A binder at this site has to fit a surface of mixed chemistry, where hydrophobic side chains on helices and strands lie among lysines, acidic residues and loops. The target is a CHC2 zinc finger domain-containing protein from Echinicola, possibly a single domain of it, and the binder is a nanobody. All structures and binding outcomes here come from computation, not measurement.

Target sequence: MNIKQASELSIIGFLEKLGIKPSKISGDSYFYHSPYRKENTPSFKVSASKNLWIDFGDNNYGGKVLDLVMKLKPGISVSDALHYIEDITGNSFSFHPQEPMEKEQDPK

Starting nanobody: QVQLQESGGGLVQAGGSLRLSCVASGRTNTLFRDVWFRQAPGKERKFVAAIEGYSIDYAESVKGRFTISRDNAKNTVHLQMNSLKPEDTAVYYCHSKDLFTDEEYWGKGTQVTVSS

This is the structural model for those sequences.
């Protein structure tokens, strides 16, 4: 996976694969409690159509999936972040995404 | 209310280097696509390089010679221009688009002149 491919990934879809659900959905806006800091108010907003997030509780910092991973894993290199994204999404061999989905659908 | 100011232009001999800077004031977020364009006299403005978060794009004519970077702490975008050619002579403009509001901003430009 390269940076361009990572920039096209759905933020909402990525958060869903991490098991992170929105607190509120209002039209195009998906509101979350911040995935990378503790807060009582859902100040993390994702625009579905723009595929951008902004954290109003963190000086309006924002970005796309790669920017989010860099916040989730402080100090991670871009290369390691891309590898992590591939592992979560199966995108390095995205045509054969077997491990997480098969375990949840098959064995008990 | 975002204002962009370029600096670092000047006269340089072919094969030389220059580093352009674009300082933004009035930004209240980090959701910007920043672009360098250039315009030679009598020609249309042409794309040079763009940075949007970790995504970087270059015009084919500058790949391997120019490097775009951004310092979010200083609200500054840089264009490191190496192996300069006379064809690189132009006014260089920084452009910024707020990705959340879609508002666009232009700098005044800085002249780069590459002599043979």

Numbering runs sequentially along each chain and follows no antibody scheme. Each variant is made from, and compared with, the best design so far, called the template.

The first change is S55E in CDR2, where the serine only grazes the target's Ile3 and Ser7. Predicted binding is stronger, and this variant becomes the template. Glu55 hydrogen bonds to Ser7 and forms salt bridges with the target's Lys64 and Lys108, probably because it has the reach and charge that serine lacks. The binder's Arg33 and Phe47 also gain contacts with the target's C-terminal tail.

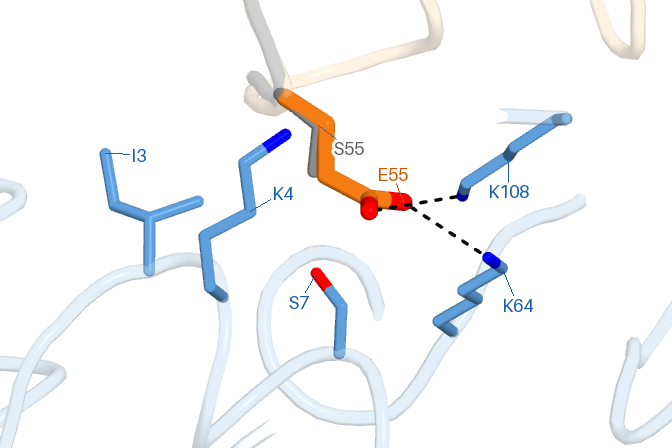
S55E near Ile3, Lys4, Ser7, Lys64 and Lys108, with the old side chain in gray, the new one in orange and target residues in blue. Each close-up shows one of several predicted models, with close polar atoms joined by dashes; the text follows the consensus of the predictions, so the two can differ.

E55H replaces that glutamate, the partner of Ser7 and the lysines, with an imidazole. The modelled interaction gets much weaker. His55 merely rests against the target's Lys4, the pose shifts, and the binder's Arg33 loses Asp106 and Lys108. A largely neutral ring seems a poor substitute for a carboxylate here.

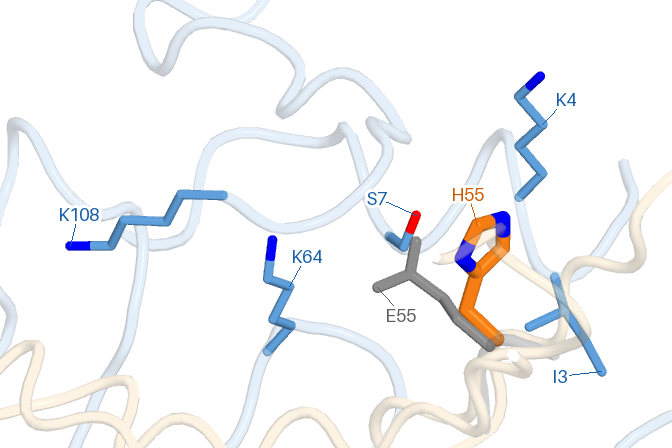
E55H with the target's Ile3, Lys4, Ser7, Lys64 and Lys108.

D57F alters a CDR2 aspartate that pairs with the target's Lys4 and lies against Pro107. It is predicted to destabilize the complex severely. Phe57 finds the target's Met101 in a shifted pose, and the binder's Arg33 again loses its partners. The new hydrophobic contact apparently cannot repay the lost charge pairing.

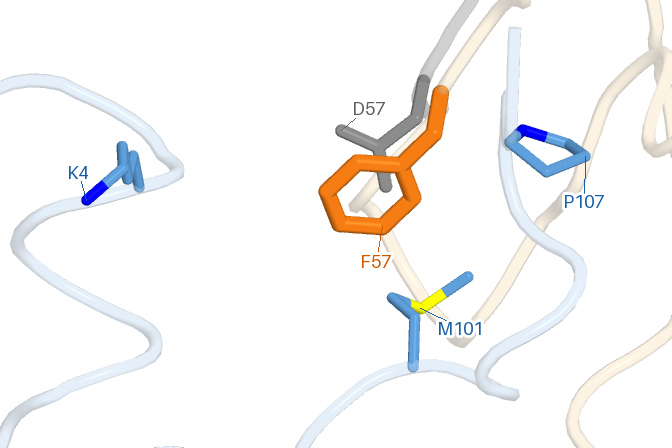
D57F with the target's Lys4, Met101 and Pro107.

Between these positions, I56E changes an isoleucine that just brushes the target's Lys4. Predicted binding is about the same, so the template stays. Glu56 is equally marginal and forms no salt bridge, which suggests that an added acid needs the right placement to help.

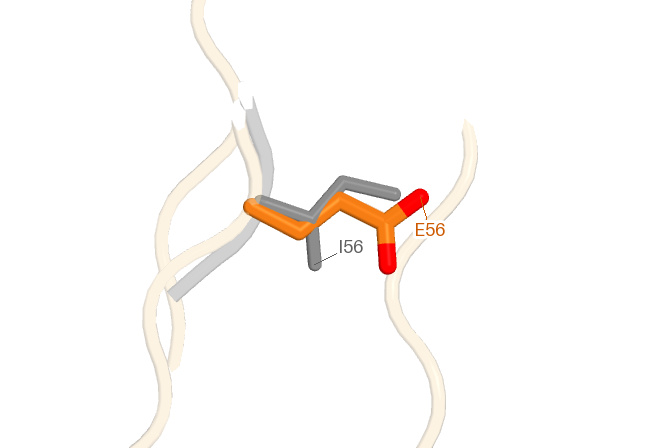
I56E, with no target residue near enough to draw.

In CDR3, D102P removes an aspartate that forms a salt bridge with the target's Lys50. The modelled interaction is essentially unchanged, and the change is not kept. Pro102 has no steady partner, while the binder's Phe100 now lies against Lys50. Either the bridge contributes little or this packing offsets its loss.

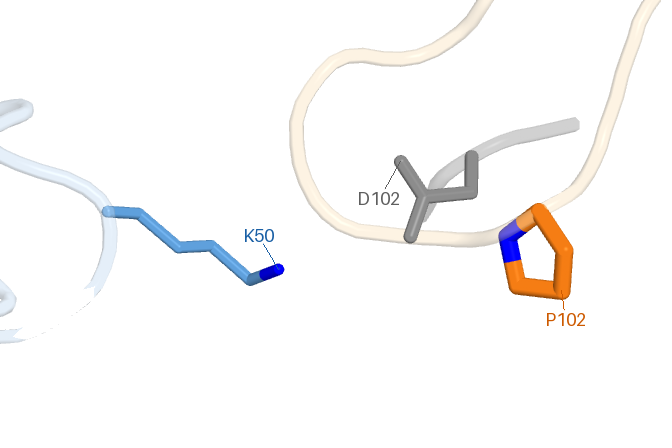
D102P with the target's Lys50.

E55W puts an indole in place of the glutamate that engages the target's Ser7, Lys64 and Lys108. This is computed to be strongly unfavorable. Trp55 hardly reaches Ile3, the pose moves, and the binder's Arg33 and Phe47 lose contacts with the tail. Bulk without charge appears ill suited to this polar spot.

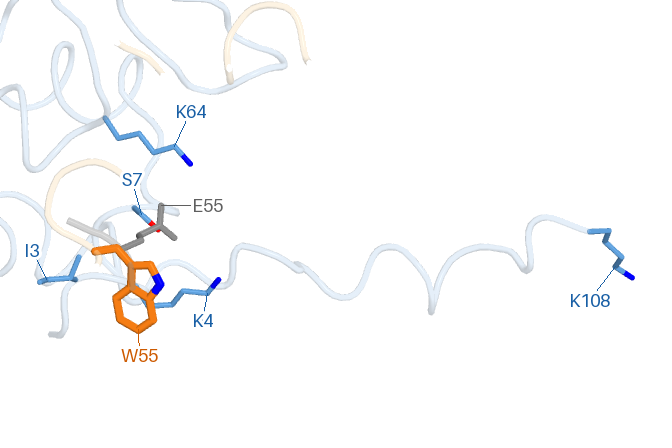
E55W with the target's Ile3, Lys4, Ser7, Lys64 and Lys108.

T30N changes a CDR1 threonine that, in the template, only skims the target's Asn60, Tyr61 and Gly62. It is predicted to improve binding and joins S55E in the template. Asn30 packs against Tyr61 and hydrogen bonds to the Gly62 backbone, while its neighbor Asn29 settles onto Asn60. Threonine made similar contacts in the starting design, so the longer amide may simply reach the strand better in the present pose.

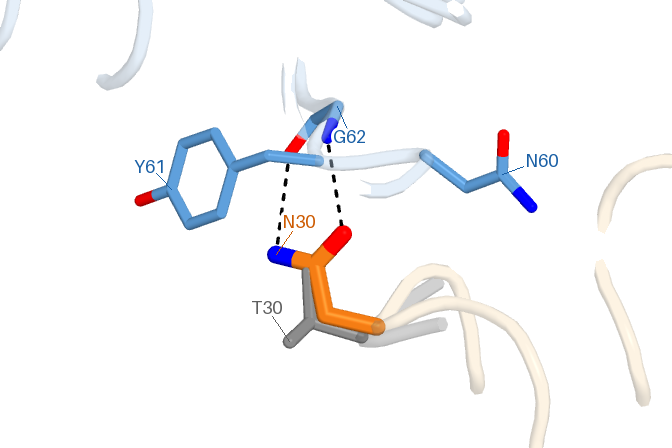
T30N with the target's Asn60, Tyr61 and Gly62.

Y54R replaces a CDR2 tyrosine nestled among the target's helical residues Ile3, Leu66, Asp67, Met70 and Val78. The change is computed to be neutral and is set aside. Arg54 keeps Ile3, Leu66 and Met70, loses Val78 and makes a salt bridge with Asp67. Its aliphatic stem and charged tip plausibly make up for the ring.

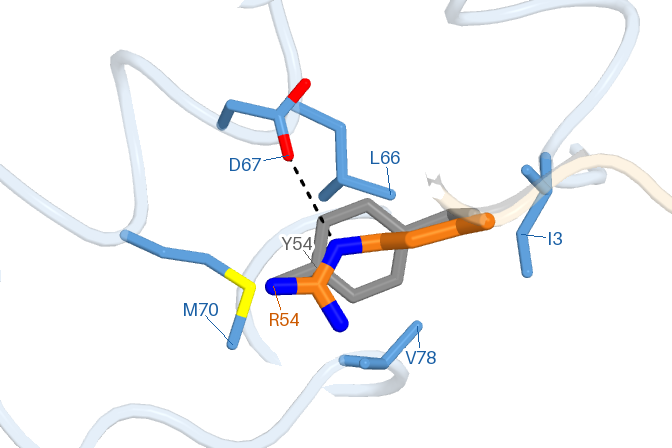
Y54R with the target's Ile3, Leu66, Asp67, Met70 and Val78.

L31P+L99V changes Leu31 in CDR1, which lies on the target's Ile54 and Gly62, and Leu99 in CDR3, which lies on Leu52. Predicted binding is weaker. Val99 still meets Leu52, but Pro31 keeps only Gly62. CDR1 rearranges its contacts, gaining new hydrogen bonds but losing the one from the Thr28 backbone to the target's Asn60, along with packing on Tyr61. Proline may distort the loop, though the two changes cannot be separated.

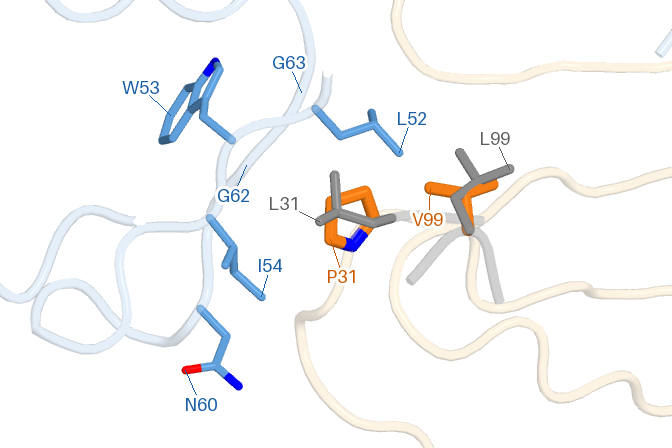
L31P+L99V with the target's Leu52, Ile54, Asn60 and Gly62.

L31V shortens the same leucine over the target's Ile54 and Gly62. The modelled interaction holds level, and the template keeps leucine. Val31 retains Gly62 and trades Ile54 for Leu52, so one aliphatic contact seems to serve as well as the other.

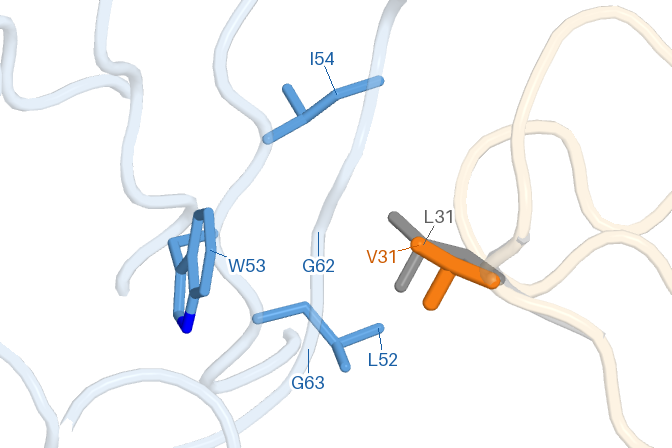
L31V with the target's Leu52, Ile54 and Gly62.

I56V trims the isoleucine that faintly touches the target's Lys4. No real effect on binding is predicted, and isoleucine stays. Val56 makes no lasting contact, consistent with a position at the margin of the interface.

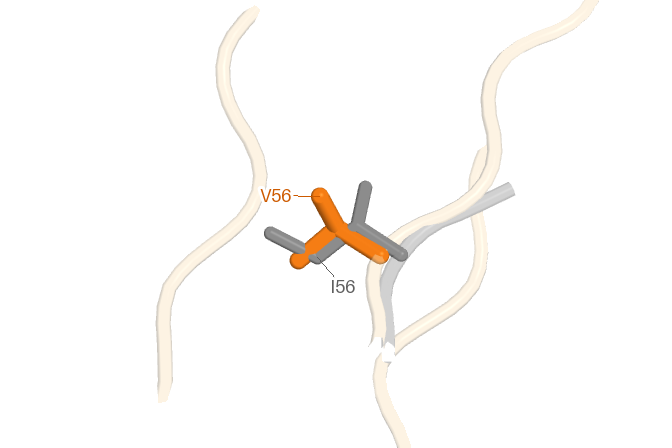
I56V, with no target residue in drawing range.

L31V+E55L changes both the leucine on the target's Ile54 and Gly62 and the glutamate bridging Lys64 and Lys108. The pair is predicted to impair binding. Val31 sits as it did alone, while Leu55 packs against Ile3, Lys4 and Ser7 with no salt bridges. Since L31V by itself is neutral, the loss of the acid is the likely cause.

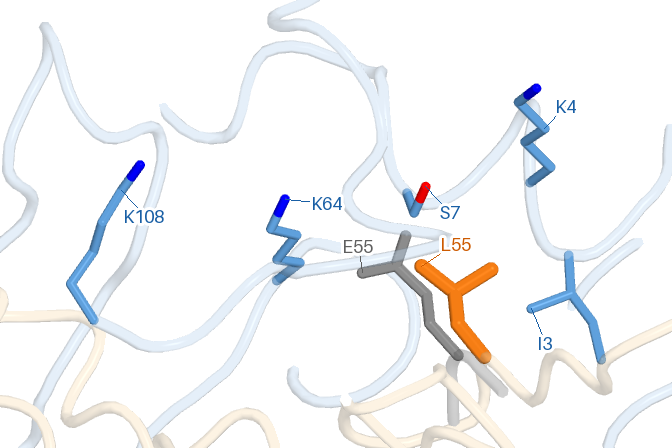
E55L with the target's Ile3, Lys4, Ser7, Lys64 and Lys108.

L31H offers a polar ring to the target's Ile54 and Gly62 in place of leucine. This is computed to be unfavorable. His31 keeps Ile54 but leaves Gly62, and the binder's Thr28 loses its backbone hydrogen bond to Asn60. The proline variant lost that bond too, so an aliphatic, non-proline residue may be needed to seat CDR1.

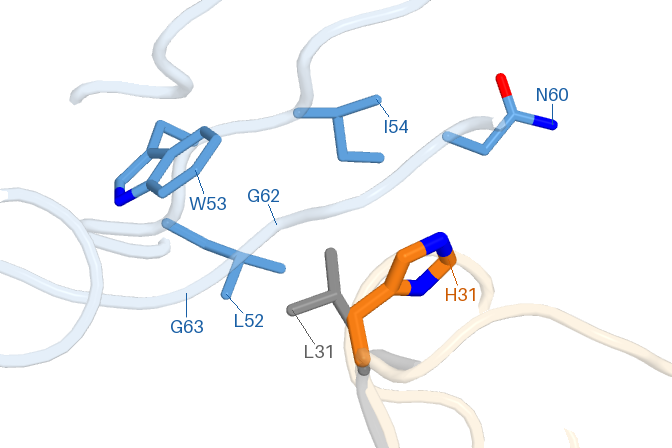
L31H with the target's Leu52, Ile54, Asn60 and Gly62.

Y58A strips the ring from a CDR2 tyrosine in fleeting contact with the target's Glu102. Predicted binding scarcely moves, and the change is not adopted. Ala58 has no steady contact, and the ring probably adds little to the interface.

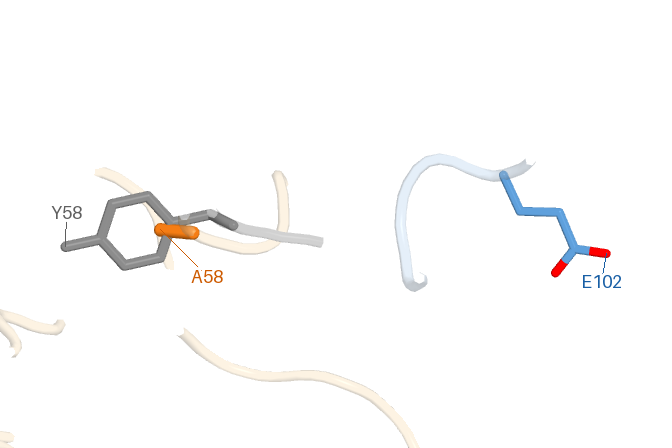
Y58A with the target's Glu102.

N30S+E55W replaces the asparagine that holds the target's Tyr61 and Gly62 and the glutamate paired with Lys64 and Lys108. The modelled interaction gets far weaker. Ser30 only grazes the strand, the binder's Asn29 leaves Asn60, and Trp55 packs against Ile3 alone. E55W by itself was very costly on an earlier template, so it may explain much of this, and the serine's share is unknown.

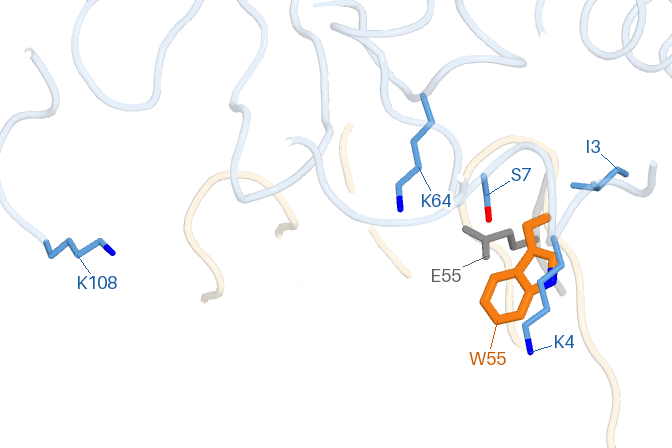
E55W with the target's Ile3, Lys4, Ser7, Lys64 and Lys108.

R33Q+E52D changes two charged residues. Arg33 in CDR1 pairs with the target's Asp106 and lies against the like-charged Lys108, while Glu52 in CDR2 bridges Lys64 and Lys108. The variant is predicted to destabilize the complex greatly. Neither Gln33 nor Asp52 holds a steady contact, and the pose shifts. Glutamine lacks the charge and aspartate may lack the reach, but neither is tested alone.

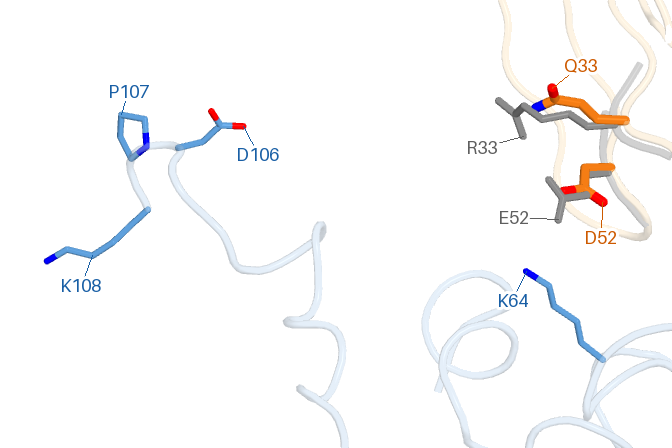
R33Q+E52D with the target's Lys64, Asp106, Pro107 and Lys108.

G53F+F100L adds a ring at a CDR2 glycine with no steady target contact and removes one from CDR3, where Phe100 lies on the target's Leu52 and Ile54. Predicted binding is stronger, and both changes enter the template. Phe53 packs against Leu52, Gly63, Lys64 and Asp67, while Leu100 keeps only Leu52. The new ring plausibly fills unused space between strand and helix, although the gain belongs to the pair.

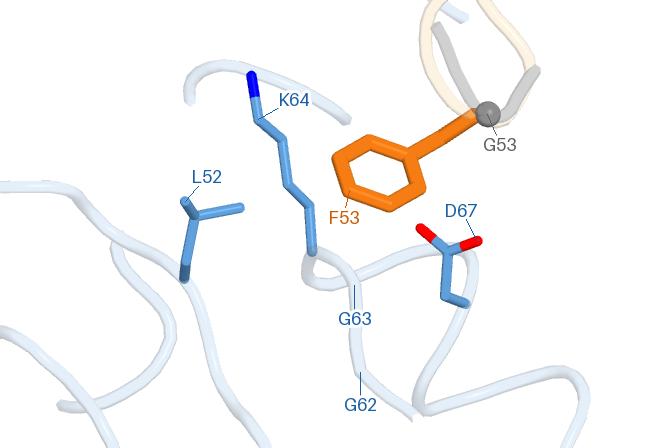
G53F with the target's Leu52, Gly62, Gly63, Lys64 and Asp67.

The best design overall carries T30N+G53F+S55E+F100L. Its predicted binding is much stronger than that of the starting nanobody, and its interface is modelled with confidence.

Final nanobody: QVQLQESGGGLVQAGGSLRLSCVASGRTNNLFRDVWFRQAPGKERKFVAAIEFYEIDYAESVKGRFTISRDNAKNTVHLQMNSLKPEDTAVYYCHSKDLLTDEEYWGKGTQVTVSS

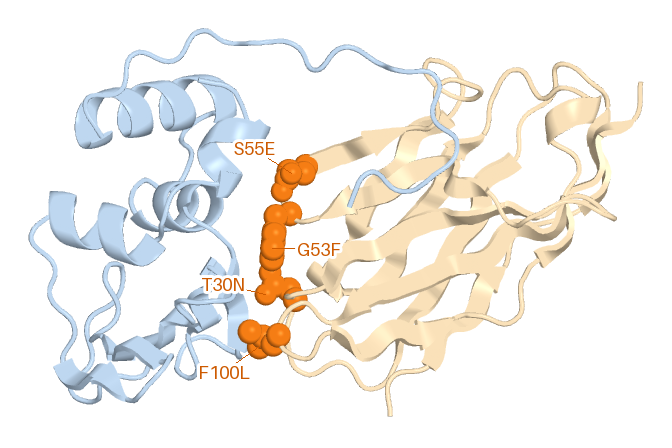
The final complex, with the target in pale blue, the binder in pale orange and side chains that differ from the start as orange spheres.

For this target, the predictions favor an acidic CDR2 face directed at Lys4, Lys64 and Lys108. Glutamate at binder position 55 has the clearest support, along with Asp57 and, as a pair, Arg33 and Glu52. Beside these charges, the models favor packing: tyrosine or arginine at 54 on the helical patch around Leu66 and Met70, and Phe53 together with Leu100 over the target's Leu52. In CDR1 they prefer asparagine at 30 against Tyr61 and the Gly62 backbone, and leucine or valine at 31.

Binder positions 56, 58 and 102 tolerate the substitutions tried. The predictions argue against uncharged replacements at 55, phenylalanine at 57, histidine and possibly proline at 31, and giving up Arg33 and Glu52 together.